# Minibinder design against a Bacillaceae flagellar brake protein

The target is a flagellar brake protein from Bacillaceae.

Target sequence: MIRIQRREYVRVDTTLDVAVHPLENEFLPFSAVTADISAGGAAILIPNSTQLSQDQELVIWFSLPFQDENIDYIKVEAKILRLIPAENVRFYKVPLQFKNIDELTRQKLIRFCFQQQIQMRRKGLMAE

Starting binder: MTELQKEMKKEFEKLFKEAKPKVDGSDAKVLDKARAMFRKALKNGDSDEEVGKLLKIVVIMHGYPSQ

Predicted structure:
Amino acid sequence: MIRIQRREYVRVDTTLDVAVHPLENEFLPFSAVTADISAGGAAILIPNSTQLSQDQELVIWFSLPFQDENIDYIKVEAKILRLIPAENVRFYKVPLQFKNIDELTRQKLIRFCFQQQIQMRRKGLMAE
Amino acid sequence: MTELQKEMKKEFEKLFKEAKPKVDGSDAKVLDKARAMFRKALKNGDSDEEVGKLLKIVVIMHGYPSQ
Repeated sequence: MIRIQRREYVRVDTTLDVAVHPLENEFLPFSAVTADISAGGAAILIPNSTQLSQDQELVIWFSLPFQDENIDYIKVEAKILRLIPAENVRFYKVPLQFKNIDELTRQKLIRFCFQQQIQMRRKGLMAE
Repeated sequence: MTELQKEMKKEFEKLFKEAKPKVDGSDAKVLDKARAMFRKALKNGDSDEEVGKLLKIVVIMHGYPSQ
């Protein structure tokens, strides 16, 4: 029996600032925010006027604010999986799969996502 | 240009000058394009929000690499 091994990364619903540009000159660079992120991908919120499409490749620059006020920055290549109308109909929710991510960058994302998950759980346990 | 936009312009140009020599040629082209867009937005009288979105591009790219 052939087993397909999947790596599942913690995914957190957090808003991060990103800068987005094409690999080539297909569109103008823009800033956006995430809806969620993991070490394998993210979803970003993009105005519905955008002319992006499925399978299009992007470069995404993230700011990763950690609890000790340190901010790490990462740069990743990604592919658009699909464009989904968001609850705010002026936006698309655009899930992305990260491509060609190096190990250092992946480790930063893993640690950020775990830290965020722990922080969200502590807030829930100490809810007012 | 609003007072906030005057401050954003100072910050943008400072961060751009610091970031440009630290990136390779393809990233440098992205920075150049962001600068042109930022300057055009100021000239066109765009809102603080729109100008701020363009500033954010250079803020993020300037942070990488932060060393």

All structures and outcomes here are computed, not measured, with each effect inferred by comparing predicted interfaces.

## Helix 1, outside the contact surface

Tyrosine in place of binder Phe16 yields a mutant predicted to grip the target more firmly than the starting design. Neither residue makes steady contact with the target, so the effect is probably indirect. Elsewhere, binder Ile60 now reaches target Phe62, and binder Gln67 lies against target Tyr73 and hydrogen-bonds to its backbone, while binder Lys56 loses touch with target Ser31. This mutant becomes the reference, the design on which further changes are made and judged.

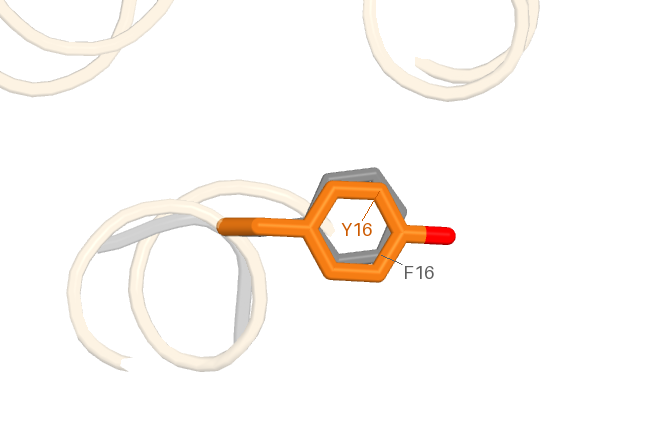
Tyrosine (orange) in place of binder Phe16 (gray), with no target residues (blue in other close-ups) near enough to draw. The close-ups each come from a single predicted structure, whose polar contacts are dashed; the discussion ignores those that don't recur across predictions.

## Helices 2 and 3 against the target's strands and loop

Methionine in place of Lys56, with valine in place of Ile60, likely diminishes binding greatly, according to the model. In the reference, Lys56 forms a salt bridge with target Asp17, and Ile60 rests on target Asp17, Val18, Ala19, Trp61 and Phe62. The mutant cannot be placed reliably on the target, and either the lost charge or the shorter side chain could be responsible.

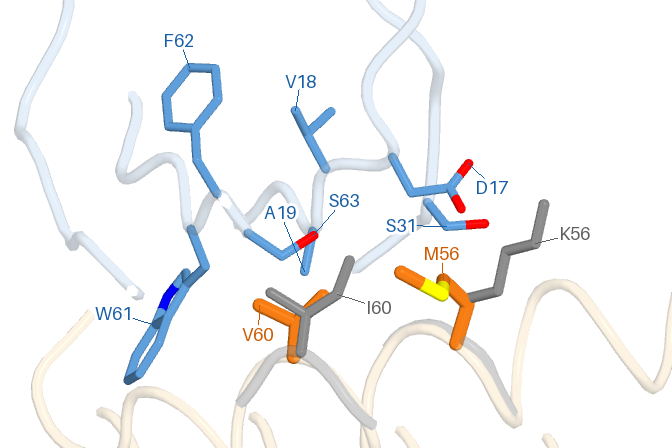
Methionine and valine in place of binder Lys56 and Ile60, overlaid on the reference pose near target Asp17, Ala19 and Trp61.

Arginine in place of Lys53, phenylalanine in place of Met61 and methionine in place of Gly63 are together predicted to strongly disfavor complex formation. Lys53 has a backbone hydrogen bond with target Ser31, Met61 leans on target Trp61, and Gly63 only grazes target Tyr73. The mutant has no dependable docked arrangement. All three replacements add bulk, so crowding is plausible, but none can be singled out.

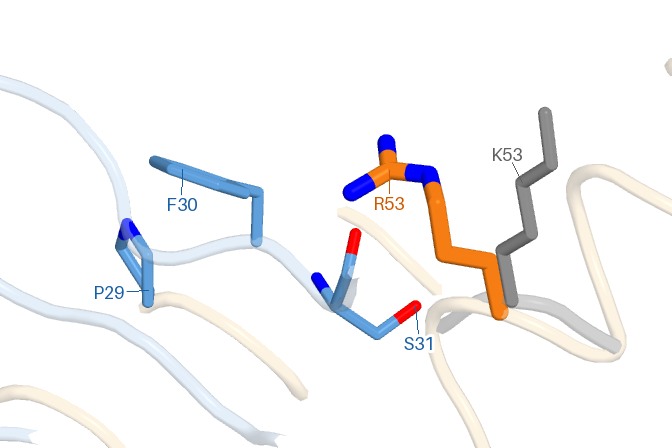
Arginine in place of binder Lys53, overlaid on the reference pose beside target Pro29, Phe30 and Ser31.

Relative to the reference, methionine in place of Lys56 alone makes the predicted interaction much weaker. A neutral side chain cannot keep the salt bridge to target Asp17, and the binder's placement becomes uncertain. In this background, the charge pair appears to help anchor helix 3.

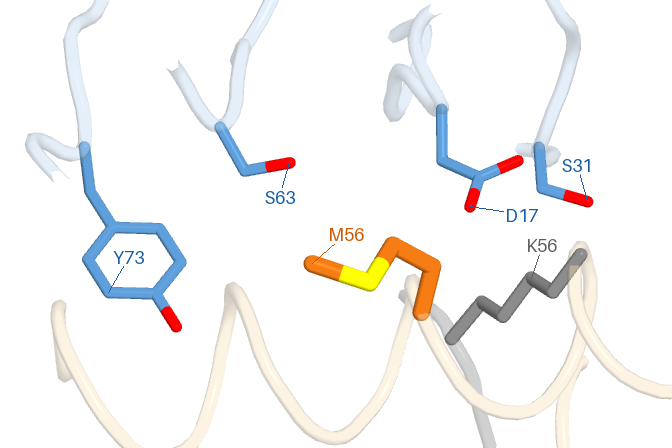
Methionine in place of binder Lys56, with target Asp17, Ser31, Ser63 and Tyr73.

Leucine in place of Met37 yields a binder expected to hold the target far less firmly than the reference. Met37, on helix 2, lies against Leu28 and Pro29 in a target loop, whereas the mutant finds no convincing fit. Leucine is also hydrophobic, so methionine's reach and flexibility may be what this patch needs.

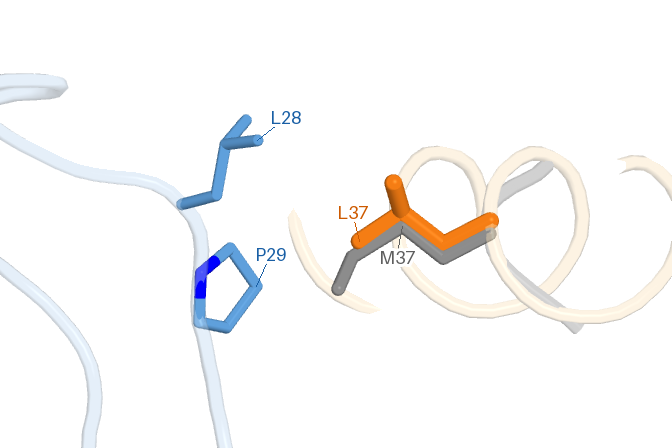
Leucine in place of binder Met37, beside target Leu28 and Pro29.

The model suggests that glutamine in place of Val30, valine in place of Ile60 and leucine in place of Tyr64 sharply diminish binding. Val30 touches target His21 and Pro29, while Tyr64 spreads across target Trp61, Tyr73, Ile74 and Lys75. The mutant's contacts cannot be read with confidence. Added polarity, a smaller residue at 60 and the missing aromatic ring could each contribute.

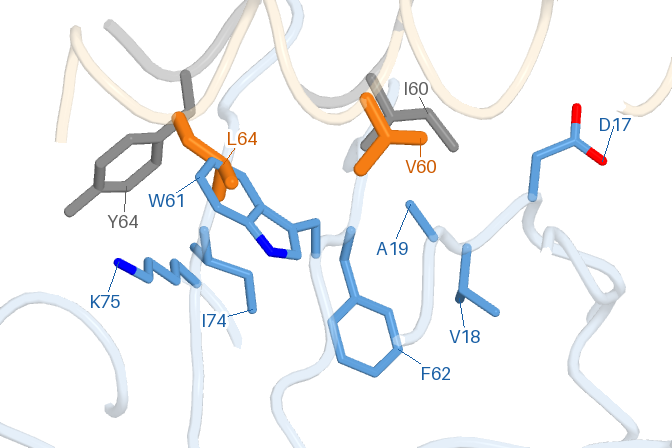
Valine and leucine in place of binder Ile60 and Tyr64, superimposed on the reference pose near target Ala19, Trp61 and Lys75.

Leucine in place of Met37, paired with valine in place of Ile60, is expected to disfavor complex formation heavily. The changes shorten side chains that meet the target's Leu28–Pro29 loop and its strands, respectively, and no reliable complex emerges. Leu37 is already very damaging alone, so this says little about Val60.

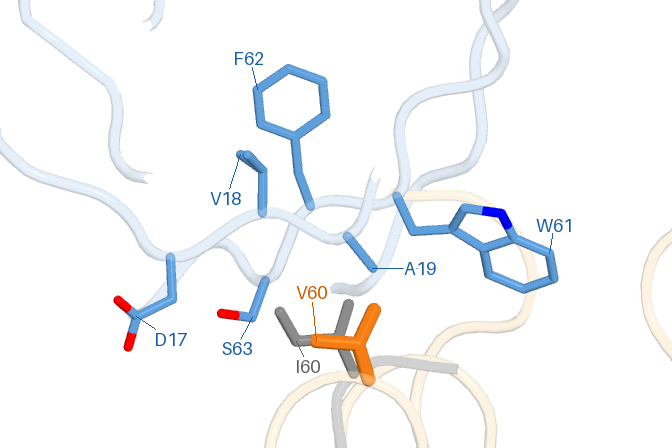
Valine in place of binder Ile60, superimposed on the reference pose near target Val18, Ala19 and Trp61.

Glutamate in place of Asp32, again with valine in place of Ile60, makes the modelled interaction much weaker than the reference's. Asp32 has no lasting target contact, and the mutant's position is unresolved. Suspicion falls on valine, which has one carbon fewer to fill the space by target Ala19 and Trp61, although an indirect effect of Glu32 cannot be excluded.

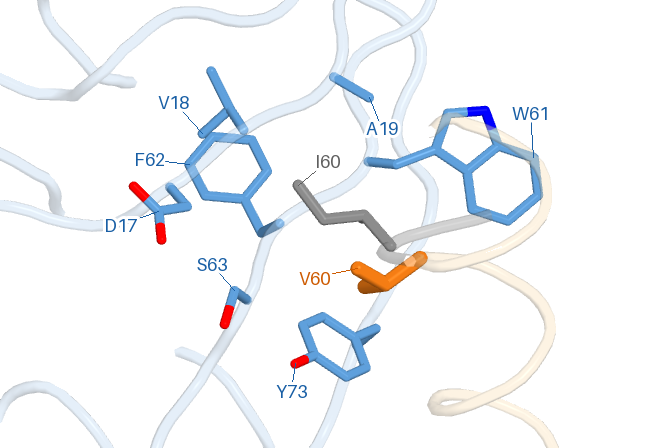
Valine in place of binder Ile60, facing target Asp17, Val18, Ala19, Trp61 and Phe62.

## Around target His21 and Pro29 to Ser31

Threonine in place of both Val30 and Lys53 yields a binder with a looser predicted grip than the reference. Thr30 keeps valine's contacts with target His21 and Pro29, and both it and binder Asp27 gain hydrogen bonds to that histidine. Thr53 preserves the backbone hydrogen bond with target Ser31, but binder Gln67 lets go of target Tyr73. The new polar contacts apparently do not repay what the pair of changes costs.

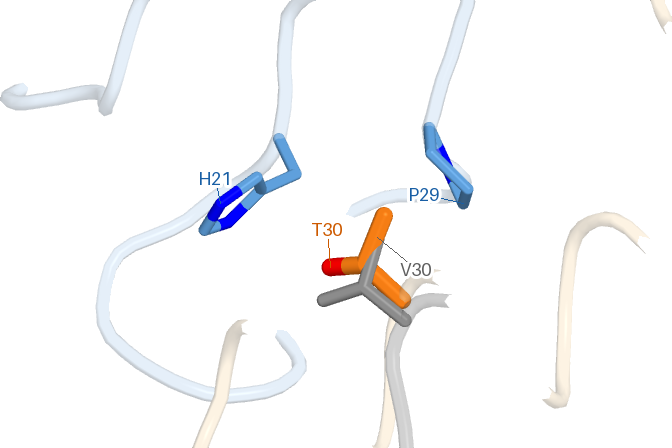
Threonine in place of binder Val30, next to target His21 and Pro29.

From what the model says, leucine in place of Ile57 likely diminishes binding. This helix 3 position still meets target Pro29 and Phe30 but trades target Ser31 for Ala19, and binder Ile60 loses target Phe62. Since the two side chains are isomers, the preference probably reflects where they branch.

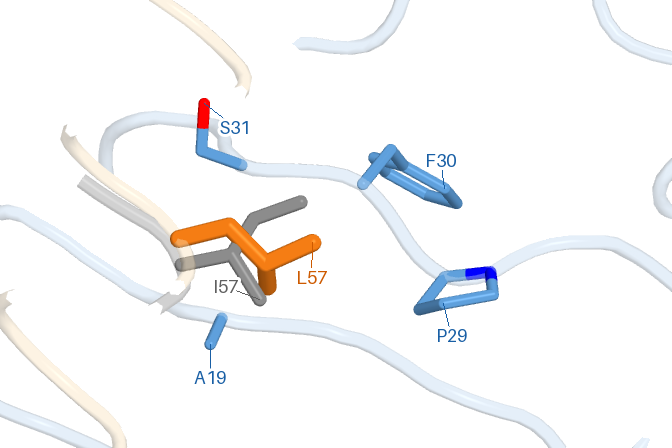
Leucine in place of binder Ile57, among target Ala19, Pro29, Phe30 and Ser31.

## Around target Asp17 and Trp61

Glutamate in place of Lys29, alanine in place of Met37 and glutamine in place of Lys56 are predicted to disfavor complex formation severely. Position 29 makes no steady contact before or after. Ala37 only brushes target Leu28 and no longer covers Pro29. Gln56 exchanges the salt bridge to target Asp17 for a hydrogen bond and also touches target Ser31, while binder Ile60 loses target Phe62. Lost packing at 37 is a plausible cause, though it is not isolated here.

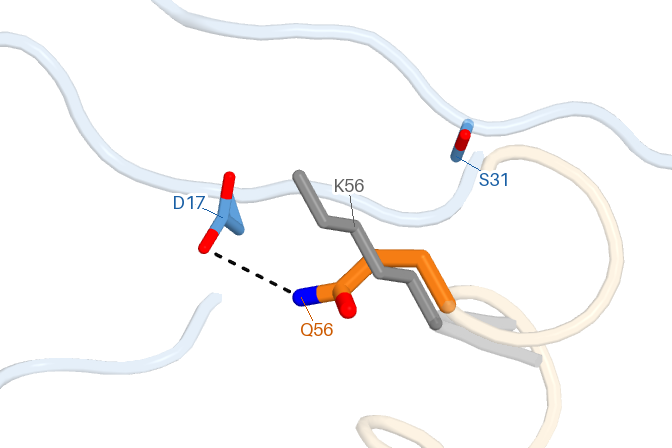
Glutamine in place of binder Lys56, beside target Asp17 and Ser31.

Compared with the reference, glutamine in place of Met61 makes the computed interaction far weaker. Binder Met61 sits against target Trp61, and the mutant has no trustworthy binding position. A polar amide probably suits that aromatic surface less well than methionine's nonpolar thioether.

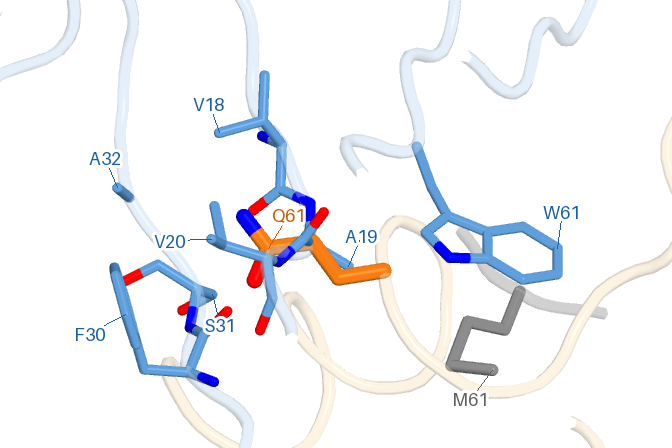
Glutamine in place of binder Met61, overlaid on the reference pose near target Ala19, Phe30 and Trp61.

Aspartate in place of Asn44, methionine in place of Lys56 and alanine in place of Pro65 yield a binder predicted to grip more firmly than the reference. Met56 gives up the salt bridge but lies against target Asp17 and Ser31. Positions 44 and 65 have no steady target contact in either form. Binder Lys33 loses its hydrogen bond to target Asn25, and binder Ile60 its contact with target Phe62.

These contacts do not explain the gain. Because Met56 alone is very harmful, one or both companion changes seem to alter its setting, perhaps through alanine steadying the end of helix 3. All three changes join Tyr16 in the new reference.

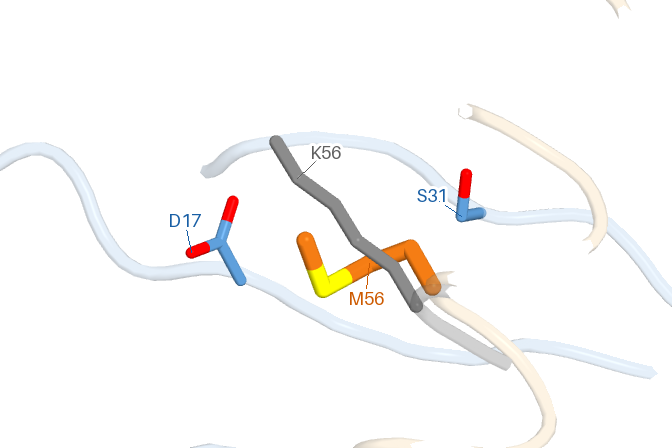
Methionine in place of binder Lys56, alongside target Asp17 and Ser31.

## In and beside the contact faces of helices 2 and 3

Proline in place of Ala36 likely reduces binding, going by the model. Neither residue engages the target steadily, and binder Lys33 even regains its hydrogen bond to target Asn25. Proline lacks the backbone NH that a helix relies on, so it may distort helix 2 next to binder Met37.

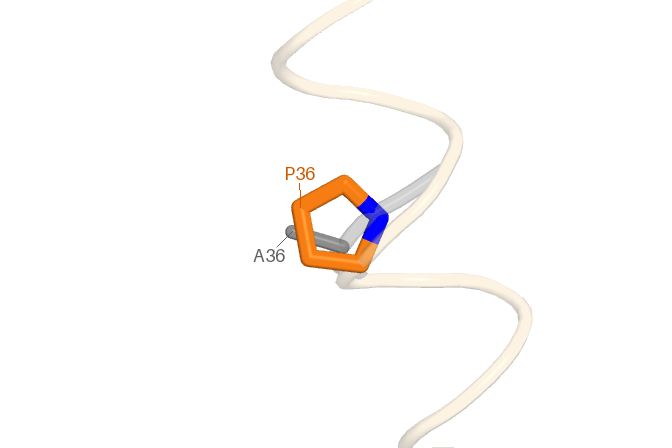
Proline in place of binder Ala36, with no target residue close enough to show.

Tryptophan in place of binder Met61 is expected to strongly disfavor complex formation. Methionine rests on the target's own Trp61, but with the large, rigid ring the model cannot settle on a complex. Taken with the glutamine mutant, this suggests a site sensitive to both size and polarity.

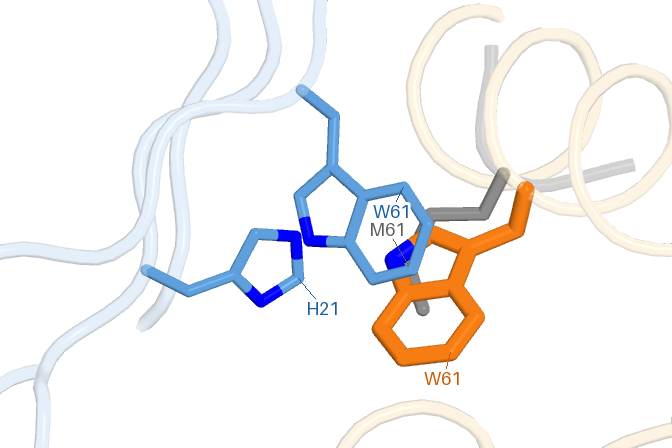
Tryptophan in place of binder Met61, near target His21 and Trp61.

Relative to the reference, valine in place of Ala34 with arginine in place of Val59 makes the predicted interaction stronger. Ala34 only skims target Pro29, whereas Val34 sits against it. Binder Val30 loses its contact with that proline, and binder Ile57 gains one with target Ala19. Position 59 has no steady contact either way. Better filling around target Pro29 is a reasonable explanation, though Arg59 may help indirectly. Both changes are kept.

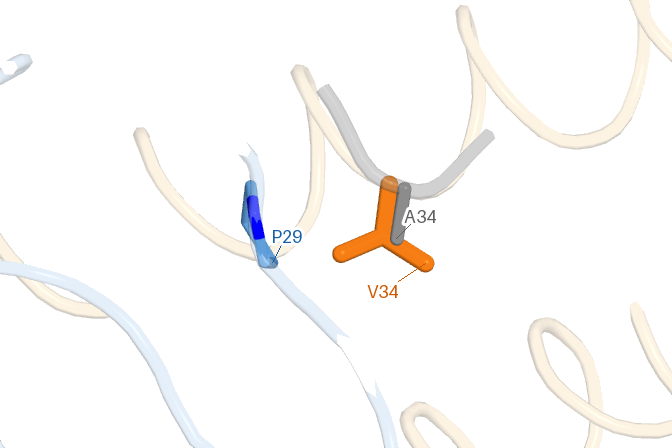
Valine in place of binder Ala34, beside target Pro29.

## The whole interface

The best design carries Tyr16, Val34, Asp44, Met56, Arg59 and Ala65. Its interface is modelled with confidence, and its predicted binding is far better than the starting design's.

Final binder: MTELQKEMKKEFEKLYKEAKPKVDGSDAKVLDKVRAMFRKALKDGDSDEEVGKLLMIVRIMHGYASQ

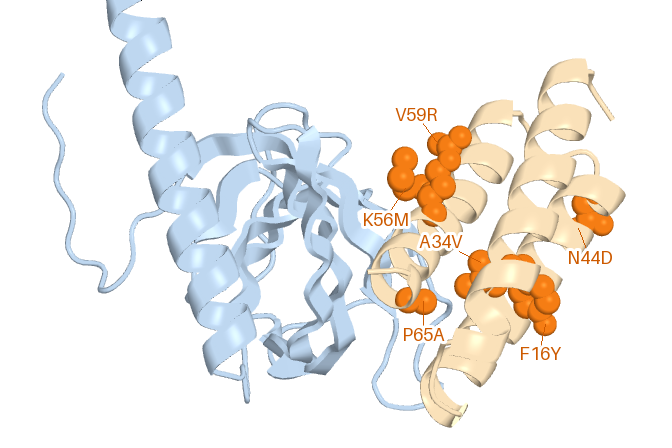
The final complex, with the target pale blue, the binder pale orange and side chains that differ from the start as orange spheres.

The predictions favor a closely fitted, mostly nonpolar face. On binder helix 3, that means isoleucine at 57 against target Ala19 and Pro29 to Ser31, and flexible methionine at 61 against target Trp61. Binder Ile60 and aromatic Tyr64 cover the target's strands and seem worth keeping, although neither is changed alone. Position 56, facing target Asp17, depends on context: lysine supplies a salt bridge, and methionine is favored only in the company of Asp44 and Ala65.

On helix 2, the predictions favor a long methionine at 37 on target Leu28 and Pro29, and probably compact hydrophobic residues at 30 and 34. Polar contacts complete the interface, pairing binder Asp27, Lys53 and Gln67 with target Lys75, Ser31 and Tyr73, respectively.

The predictions argue against leucine at binder positions 37 or 57, polar or bulky residues at 61, proline within helix 2, and probably a shorter side chain at 60. Extra hydrogen bonds are no guarantee of better predicted binding, and side-chain fit appears to count for more.